Shaping a minibinder against a termite GSKIP domain protein

The target was a GSKIP domain-containing protein from termites (Termitoidae), and the sequence used may cover just one domain of it.

Target sequence: MAENKEEILLNEDQWKTEAAAVIQDVQEHVQDIRISDKIQSTNQCIHLNLTTVEGNQYCVELSANGFRTVGSTYDNKTEPSNRHFETPYALLNHVSLSFKIVFGNSLIRKLENVHFQNL

The starting binder had 64 residues: DPRGRIELPADRSAEQGREEIIQAIRSEIRKEGLSPSDWIIDVVPVESPDPDRLLFDVTLRVRQ

Structure prediction before any mutation:
């Protein structure tokens, strides 16, 4: 009985879907975030290239263990961090000095746009 | 510091409105896996030109 690449491709598609959702969630908090087109996704993980609002670059690994940086340049997984974060916001809070400000601005804007019983 | 102005219906006291805003902010922070204790949430009632509305100035400061 031979397992083949088709089984791995099914899990790869799921990670691509998860990564796309992450990108949509955090894109207003960063300069840029995209799936790496150089690092092939697997059934265990996918990689994202991140530029923080400060302009710092990271390669980020998304897996069942959460989010971690694996490189300080795009498409680079030679510097894996020991630390995994449960959410993309927690990772951004760790690597981006201005994240708390950007997140706070977005939160307040969200609350300002909610009209409680506006007549 | 992130700042804004939030209004609520005046069917509640200013104290109740202030607490509701604080808890909504804390809830949003927790929802994203962050700690509300990393911020100081200042909510100050301000005079409203509309008697049916309460107004609040909100500031989020990063705790040192």
């Amino acid at each position: 009985m031979a397992e083949n690449k088709e089984e791995i491709l099914l899990n790869e598609d799921q990670w691509k879907t998860e990564a796309a959702a992450v990108i949509q969630d955090v894109q207003e908090h960063v300069q840029d975030i995209r799936i790496s087109d150089k690092i092939q996704s697997t059934n265990q993980c996918i990689h994202l290239n991140l530029t923080t609002v400060e302009g710092n670059q990271y390669c980020v690994e998304l897996s069942a263990n959460g989010f971690r940086t694996v490189g300080s340049t795009y498409d680079n997984k030679t510097e894996p961090s020991n630390r995994h974060f449960e959410t993309p916001y927690a990772l951004l809070n760790h690597v981006s000095l201005s994240f708390k400000i950007v997140f706070g601005n977005s939160l307040i804007r969200k609350l300002e746009n909610v009209h409680f019983q506006n007549l | 510091d992130p700042r804004g102005r939030i209004e609520l219906p005046a069917d509640r006291s200013a104290e109740q409105g202030r607490e509701e805003i604080i808890q909504a902010i804390r809830s949003e922070i927790r929802k994203e896996g962050l700690s509300p204790s990393d911020w100081i949430i200042d909510v100050v009632p301000v005079e409203s030109p509309d008697p049916d509305r309460l107004l609040f100035d909100v500031t989020l400061r990063v705790r040192q």

The site was a mostly helical surface near the target's C-terminus. It ran from Thr87, in a loop, past Tyr89 and Asn93 to a helical stretch bearing Phe99, Lys100, Phe103, Gly104, Leu107, Ile108, Lys110, Leu111, Glu112 and Phe116. The binder met it with a helix, several strands and some loops.

All structures here were computed, as was every verdict on whether binding rose, fell or held, and none was measured. Each variant was made from the working design, meaning the best so far, and compared with it.

The first variant combined D11T, W39Q and V62Y, and its predicted grip on the target was far looser than before. Binder Trp39, on the second strand, had rested against target Lys100 and Phe103, while Val62 on the third strand also met Lys100. Asp11, in a loop, had no steady contact. The variant could not be placed reliably on the target. Losing the broad indole ring or crowding position 62 could each have hurt, but the effects could not be separated. The starting design stayed.

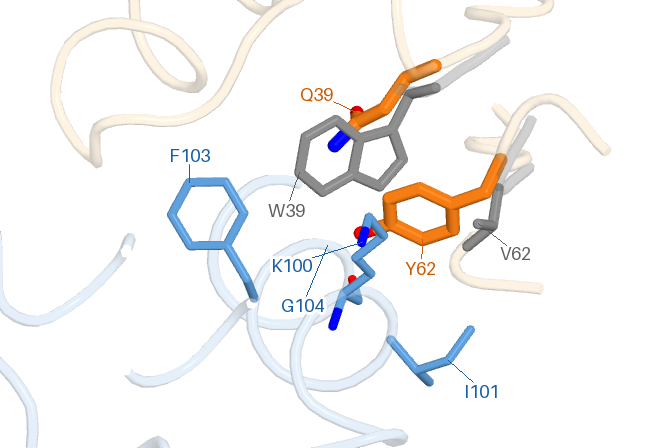
V62Y and W39Q near target Lys100, Ile101, Phe103 and Gly104, with the variant laid onto the earlier pose, old side chains in gray, new ones in orange and target residues in blue. In every panel, a dashed line is a polar contact in that particular model; only those that persist from model to model count as bonds in the text.

The binder was next altered by E32Y, L34E and V62L, which greatly loosened its modeled grip. Binder Leu34, in the loop after the helix, had nestled among target Tyr89, Asn93, Phe99 and Phe103, whereas glutamate only skimmed the area. On the helix, Tyr32 kept the contacts with Tyr89 and Phe103, reached Leu107 and hydrogen-bonded to Lys110, but lost Glu32's backbone hydrogen bond to Thr87. Leu62 added a contact with Asn93. Putting a charge into an aromatic patch was a plausible cause, though not an isolated one.

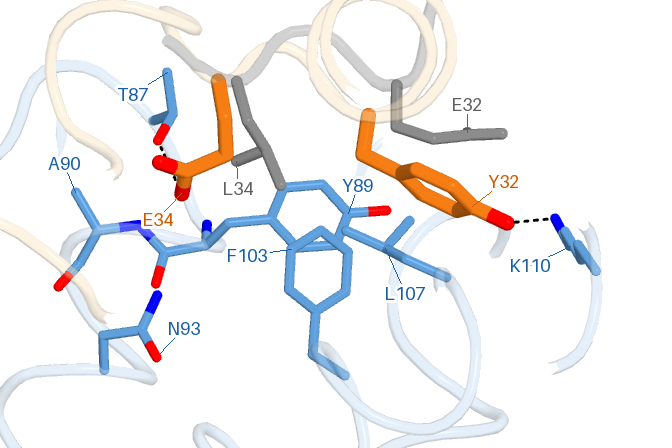
E32Y and L34E beside target Thr87, Tyr89, Asn93, Phe103, Leu107 and Lys110, with the old binder laid onto the new pose.

L34Y came next, and the affinity prediction went sharply down. Leucine's fit among target Tyr89, Asn93, Phe99 and Phe103 gave way to a complex too uncertain to interpret. Aromatic neighbors can welcome another ring, but this space seemed unable to take one so large and rigid.

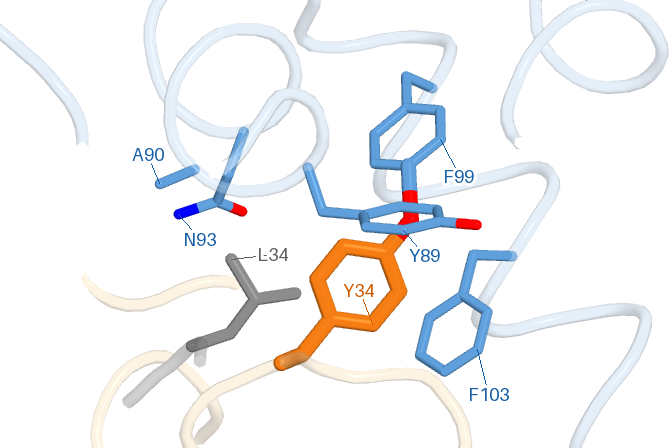
L34Y among target Tyr89, Ala90, Asn93, Phe99 and Phe103.

The modeled complex suggested that R5P, L34I and V58P together loosened binding considerably. Binder Arg5, on the first strand, had made a backbone hydrogen bond to target Glu112. That bond vanished with proline, which has no backbone NH to donate. Ile34 picked up Ala90 but lost Phe99, and Pro58 on the third strand pressed more closely on Ile108. The binder's Pro2 also left target Ile101, Gly104 and Asn105. The N-terminal segment appeared to have shifted, though no single replacement could be blamed.

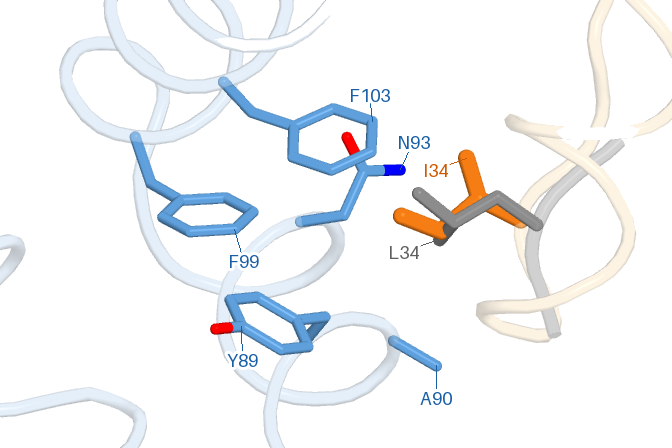
L34I with target Tyr89, Ala90, Asn93, Phe99 and Phe103.

The L34F variant probably bound much worse, according to the prediction. As with tyrosine, no dependable arrangement emerged to replace leucine's contacts with target Tyr89, Asn93, Phe99 and Phe103. Phenylalanine lacks tyrosine's hydroxyl, so the shared difficulty was presumably the ring's size and shape.

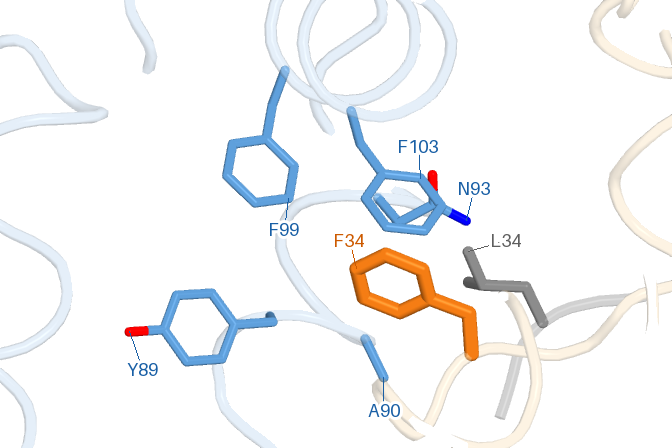
L34F against target Tyr89, Ala90, Asn93, Phe99 and Phe103.

After E32I, V58L and L60Y, the binder was expected to bind far more loosely. Binder Glu32 had lain against target Tyr89 and Phe103, Val58 had grazed Ile108, and Leu60 on the third strand had covered Gly104 and Ile108. The variant's position on the target was uncertain. A glycine lets a partner come close to a helix, so tyrosine may have been too bulky opposite Gly104, but that was not tested alone.

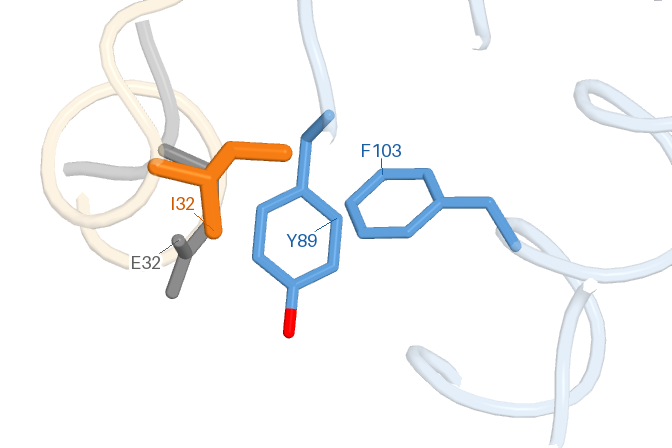
E32I beside target Tyr89 and Phe103.

With R5Q, E28G and L60F, the predicted grip was looser than before. Binder Gln5 kept the bond to target Glu112, as a backbone interaction would allow, and Phe60 added Leu107 to its contacts. On the helix, Glu28 had leaned on Leu107 and formed a salt bridge with Lys110, while glycine only brushed Phe103 and Leu107. Binder Ile25 lost Leu107 too. Glycine offers little surface and tends to destabilize helices, which may have contributed.

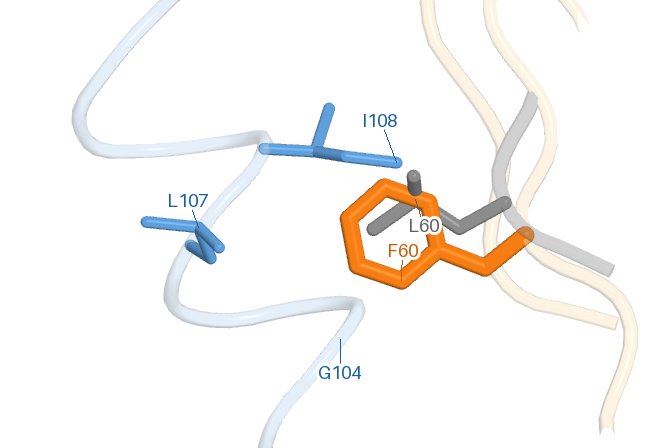
L60F facing target Gly104, Leu107 and Ile108.

The replacement I29V left the computed grip about as it was. Binder Ile29, on the helix, made only glancing contact with target Phe103 and Leu107, and valine did the same. Elsewhere, binder Val58 settled against Ile108 while Ile25 lost Leu107. The missing methyl group apparently mattered little, and the starting design remained the working design.

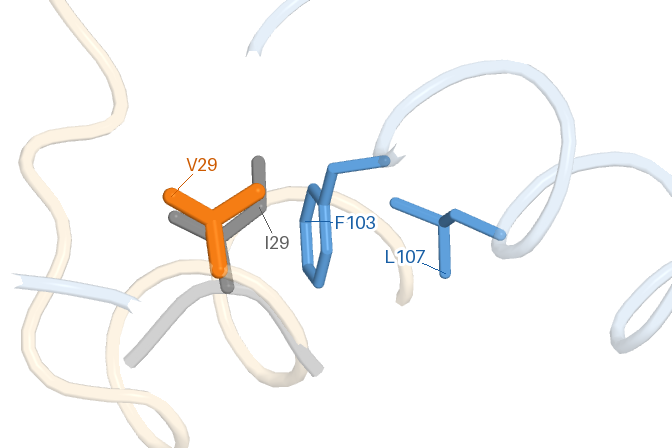
I29V near target Phe103 and Leu107.

For I29Y, predicted affinity fell steeply. Tyrosine made fuller contact with target Phe103 and Leu107 than isoleucine had, but binder Trp39 lost Phe103 and Glu32 lost Tyr89. The ring seemed to win its own contacts by displacing more useful ones.

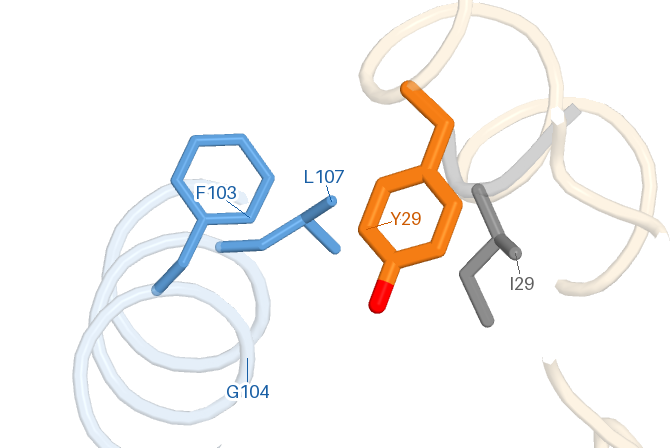
I29Y with target Phe103, Gly104 and Leu107.

Modeling suggested that E28T tightened binding. Binder Thr28 still touched target Leu107 but gave up glutamate's contact and salt bridge with Lys110. Meanwhile, binder Trp39 gained a hydrogen bond to the backbone of Lys100. Exposed salt bridges often contribute little because water competes for both charges, and the compact threonine may have let the binder seat better. This variant became the working design.

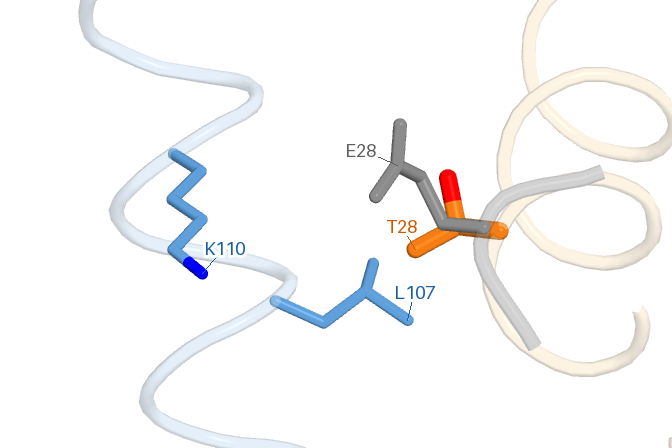
E28T beside target Leu107 and Lys110.

The I29F variant, built on that design, was predicted to bind much worse. Like tyrosine, phenylalanine turned a light touch on target Phe103 and Leu107 into close contact, and again binder Trp39 lost Phe103. Its new hydrogen bond to Lys100 went as well. Both results suggested that a ring at position 29 interfered with the tryptophan's seat.

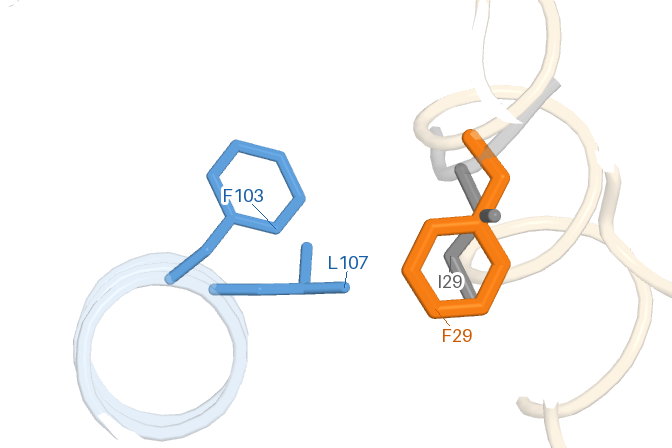
I29F against target Phe103 and Leu107.

After E32I on its own, the binder likely bound more tightly, going by the model. Isoleucine kept glutamate's backbone hydrogen bond to target Thr87 and its contacts with Tyr89 and Phe103. An uncharged side chain plausibly suited those rings better than a carboxylate. The wider interface shifted too: binder Leu8, Ile21 and Ala24 gained contact with target Phe116, while Leu34 drew away from Tyr89, Phe99 and Phe103. E32I was carried forward, and its result suggested that the earlier loss with V58L and L60Y owed more to one or both of those partners.

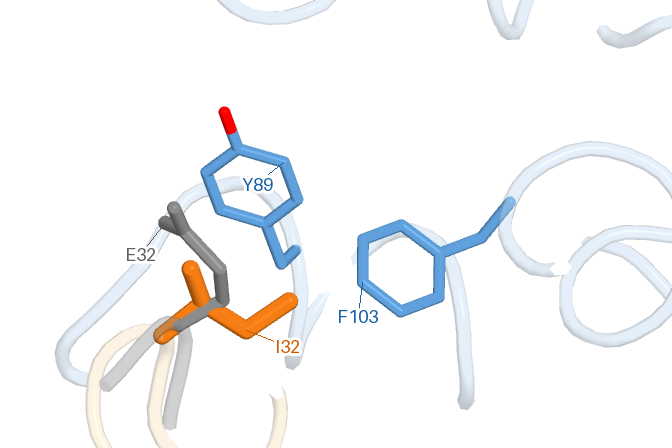
E32I next to target Tyr89 and Phe103.

The variant carrying I6F, L34A and V62E had a far looser predicted grip than the working design. Binder Ile6, on the first strand, had touched target Leu111 and Phe116, Leu34 had sat by Ala90 and Asn93, and Val62 had met Lys100. No trustworthy complex emerged. Added bulk at position 6, lost surface at 34 and a new charge at 62 were all possible causes.

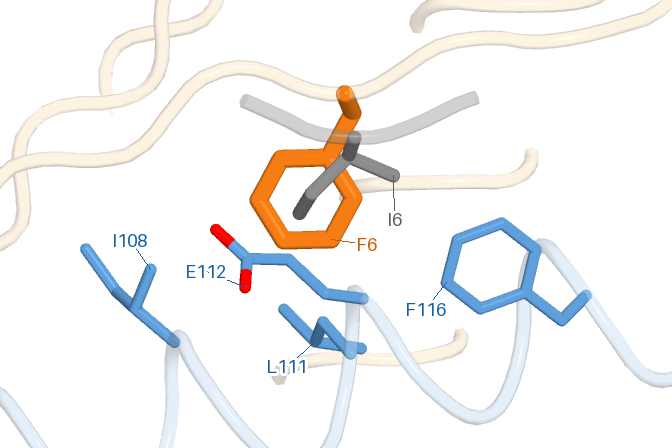
I6F near target Ile108, Leu111, Glu112 and Phe116.

Altering the binder by E20Q kept its modeled grip roughly unchanged. Glu20, on the binder's helix, had no lasting contact, while glutamine reached Leu119 at the very end of the target. A touch on a possibly mobile terminus seemed to be worth little, and the replacement was not kept.

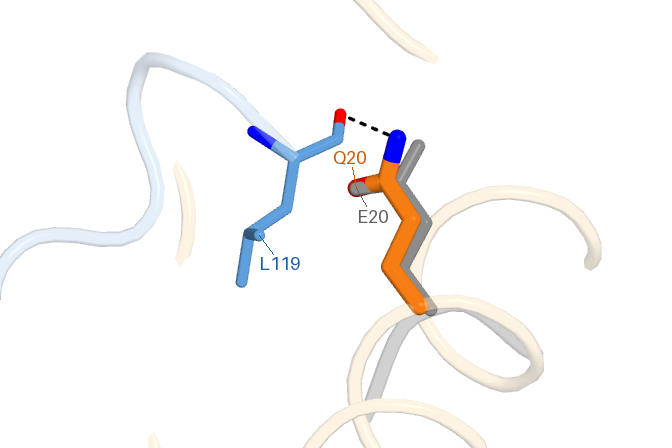
E20Q beside target Leu119.

With T28E, the affinity prediction went down. Restoring the binder's original glutamate brought back the salt bridge with target Lys110 and preserved contact with Leu107. Threonine had now been favored over glutamate in two backgrounds, which implied that the charge pair did not repay the cost of having glutamate there. Thr28 stayed.

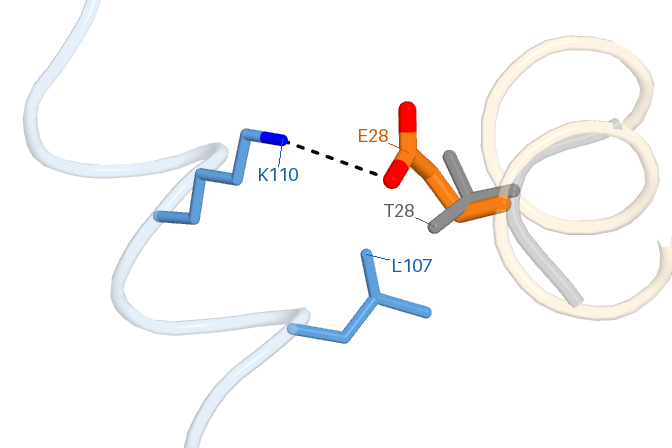
T28E with target Leu107 and Lys110.

The modeled complex indicated that A24S made no real difference to binding. Alanine and serine at this spot on the binder's helix both touched target Phe116. The small hydroxyl was apparently tolerated without adding anything, so Ala24 remained.

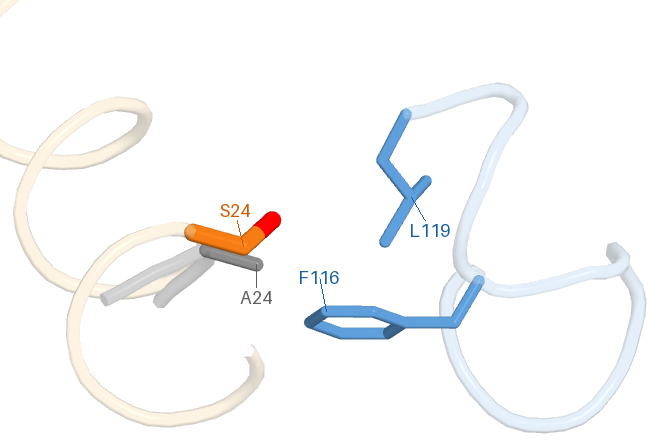
A24S near target Phe116 and Leu119.

The variant with I6L, D11N and I32H was predicted to bind better. Binder Leu6 kept target Leu111 and exchanged Phe116 for Glu112, while Asn11, like the aspartate before it, made no steady contact. His32 preserved the backbone bond to Thr87 and the contacts with Tyr89 and Phe103, neighbors that an imidazole ring can suit. Binder Leu34 left Ala90 and returned to Tyr89, Phe99 and Phe103. That reseating may have helped, but the credit could not be divided among the replacements, and all were kept.

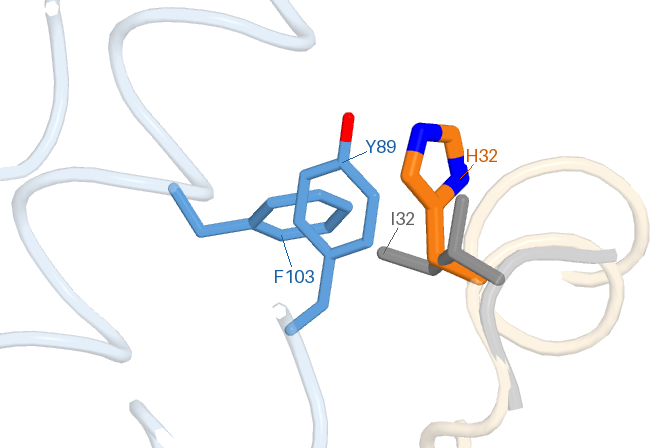
I32H beside target Tyr89 and Phe103.

That variant was the best design overall. It differed from the start by I6L, D11N, E28T and E32H, had a confidently modeled interface and was predicted to bind far better.

Final sequence: DPRGRLELPANRSAEQGREEIIQAIRSTIRKHGLSPSDWIIDVVPVESPDPDRLLFDVTLRVRQ

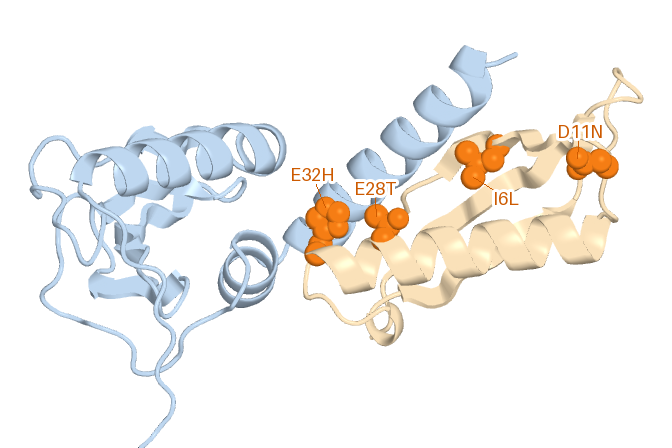
The whole final complex, with the target in pale blue, the binder in pale orange and side chains that differ from the start as orange spheres.

The predictions favored a binder that covered the target's hydrophobic surface with closely fitting side chains. Around target Tyr89, Phe99 and Phe103, that meant leucine at binder position 34 and isoleucine or histidine at 32, with the backbone there bonded to Thr87. Binder Trp39 lay across Lys100 and Phe103, helped at Lys100 by Val62 and Asp38. Farther along, binder Pro2 and Leu60 covered the area around Gly104, while Ile25, Thr28 and Leu6 met Leu107 or Leu111, and the backbone of Arg5 held Glu112.

The clearest things to avoid were aromatic rings at binder positions 29 and 34, and glutamate at 28 despite its salt bridge. Position 29 did best with isoleucine or valine. Proline at 5, glycine at 28 and rings at 60 were suspect, though seen only in combinations. Small changes at 20 and 24 mattered little, and a new contact was a poor trade in these predictions when it came with Trp39 losing its place on Phe103.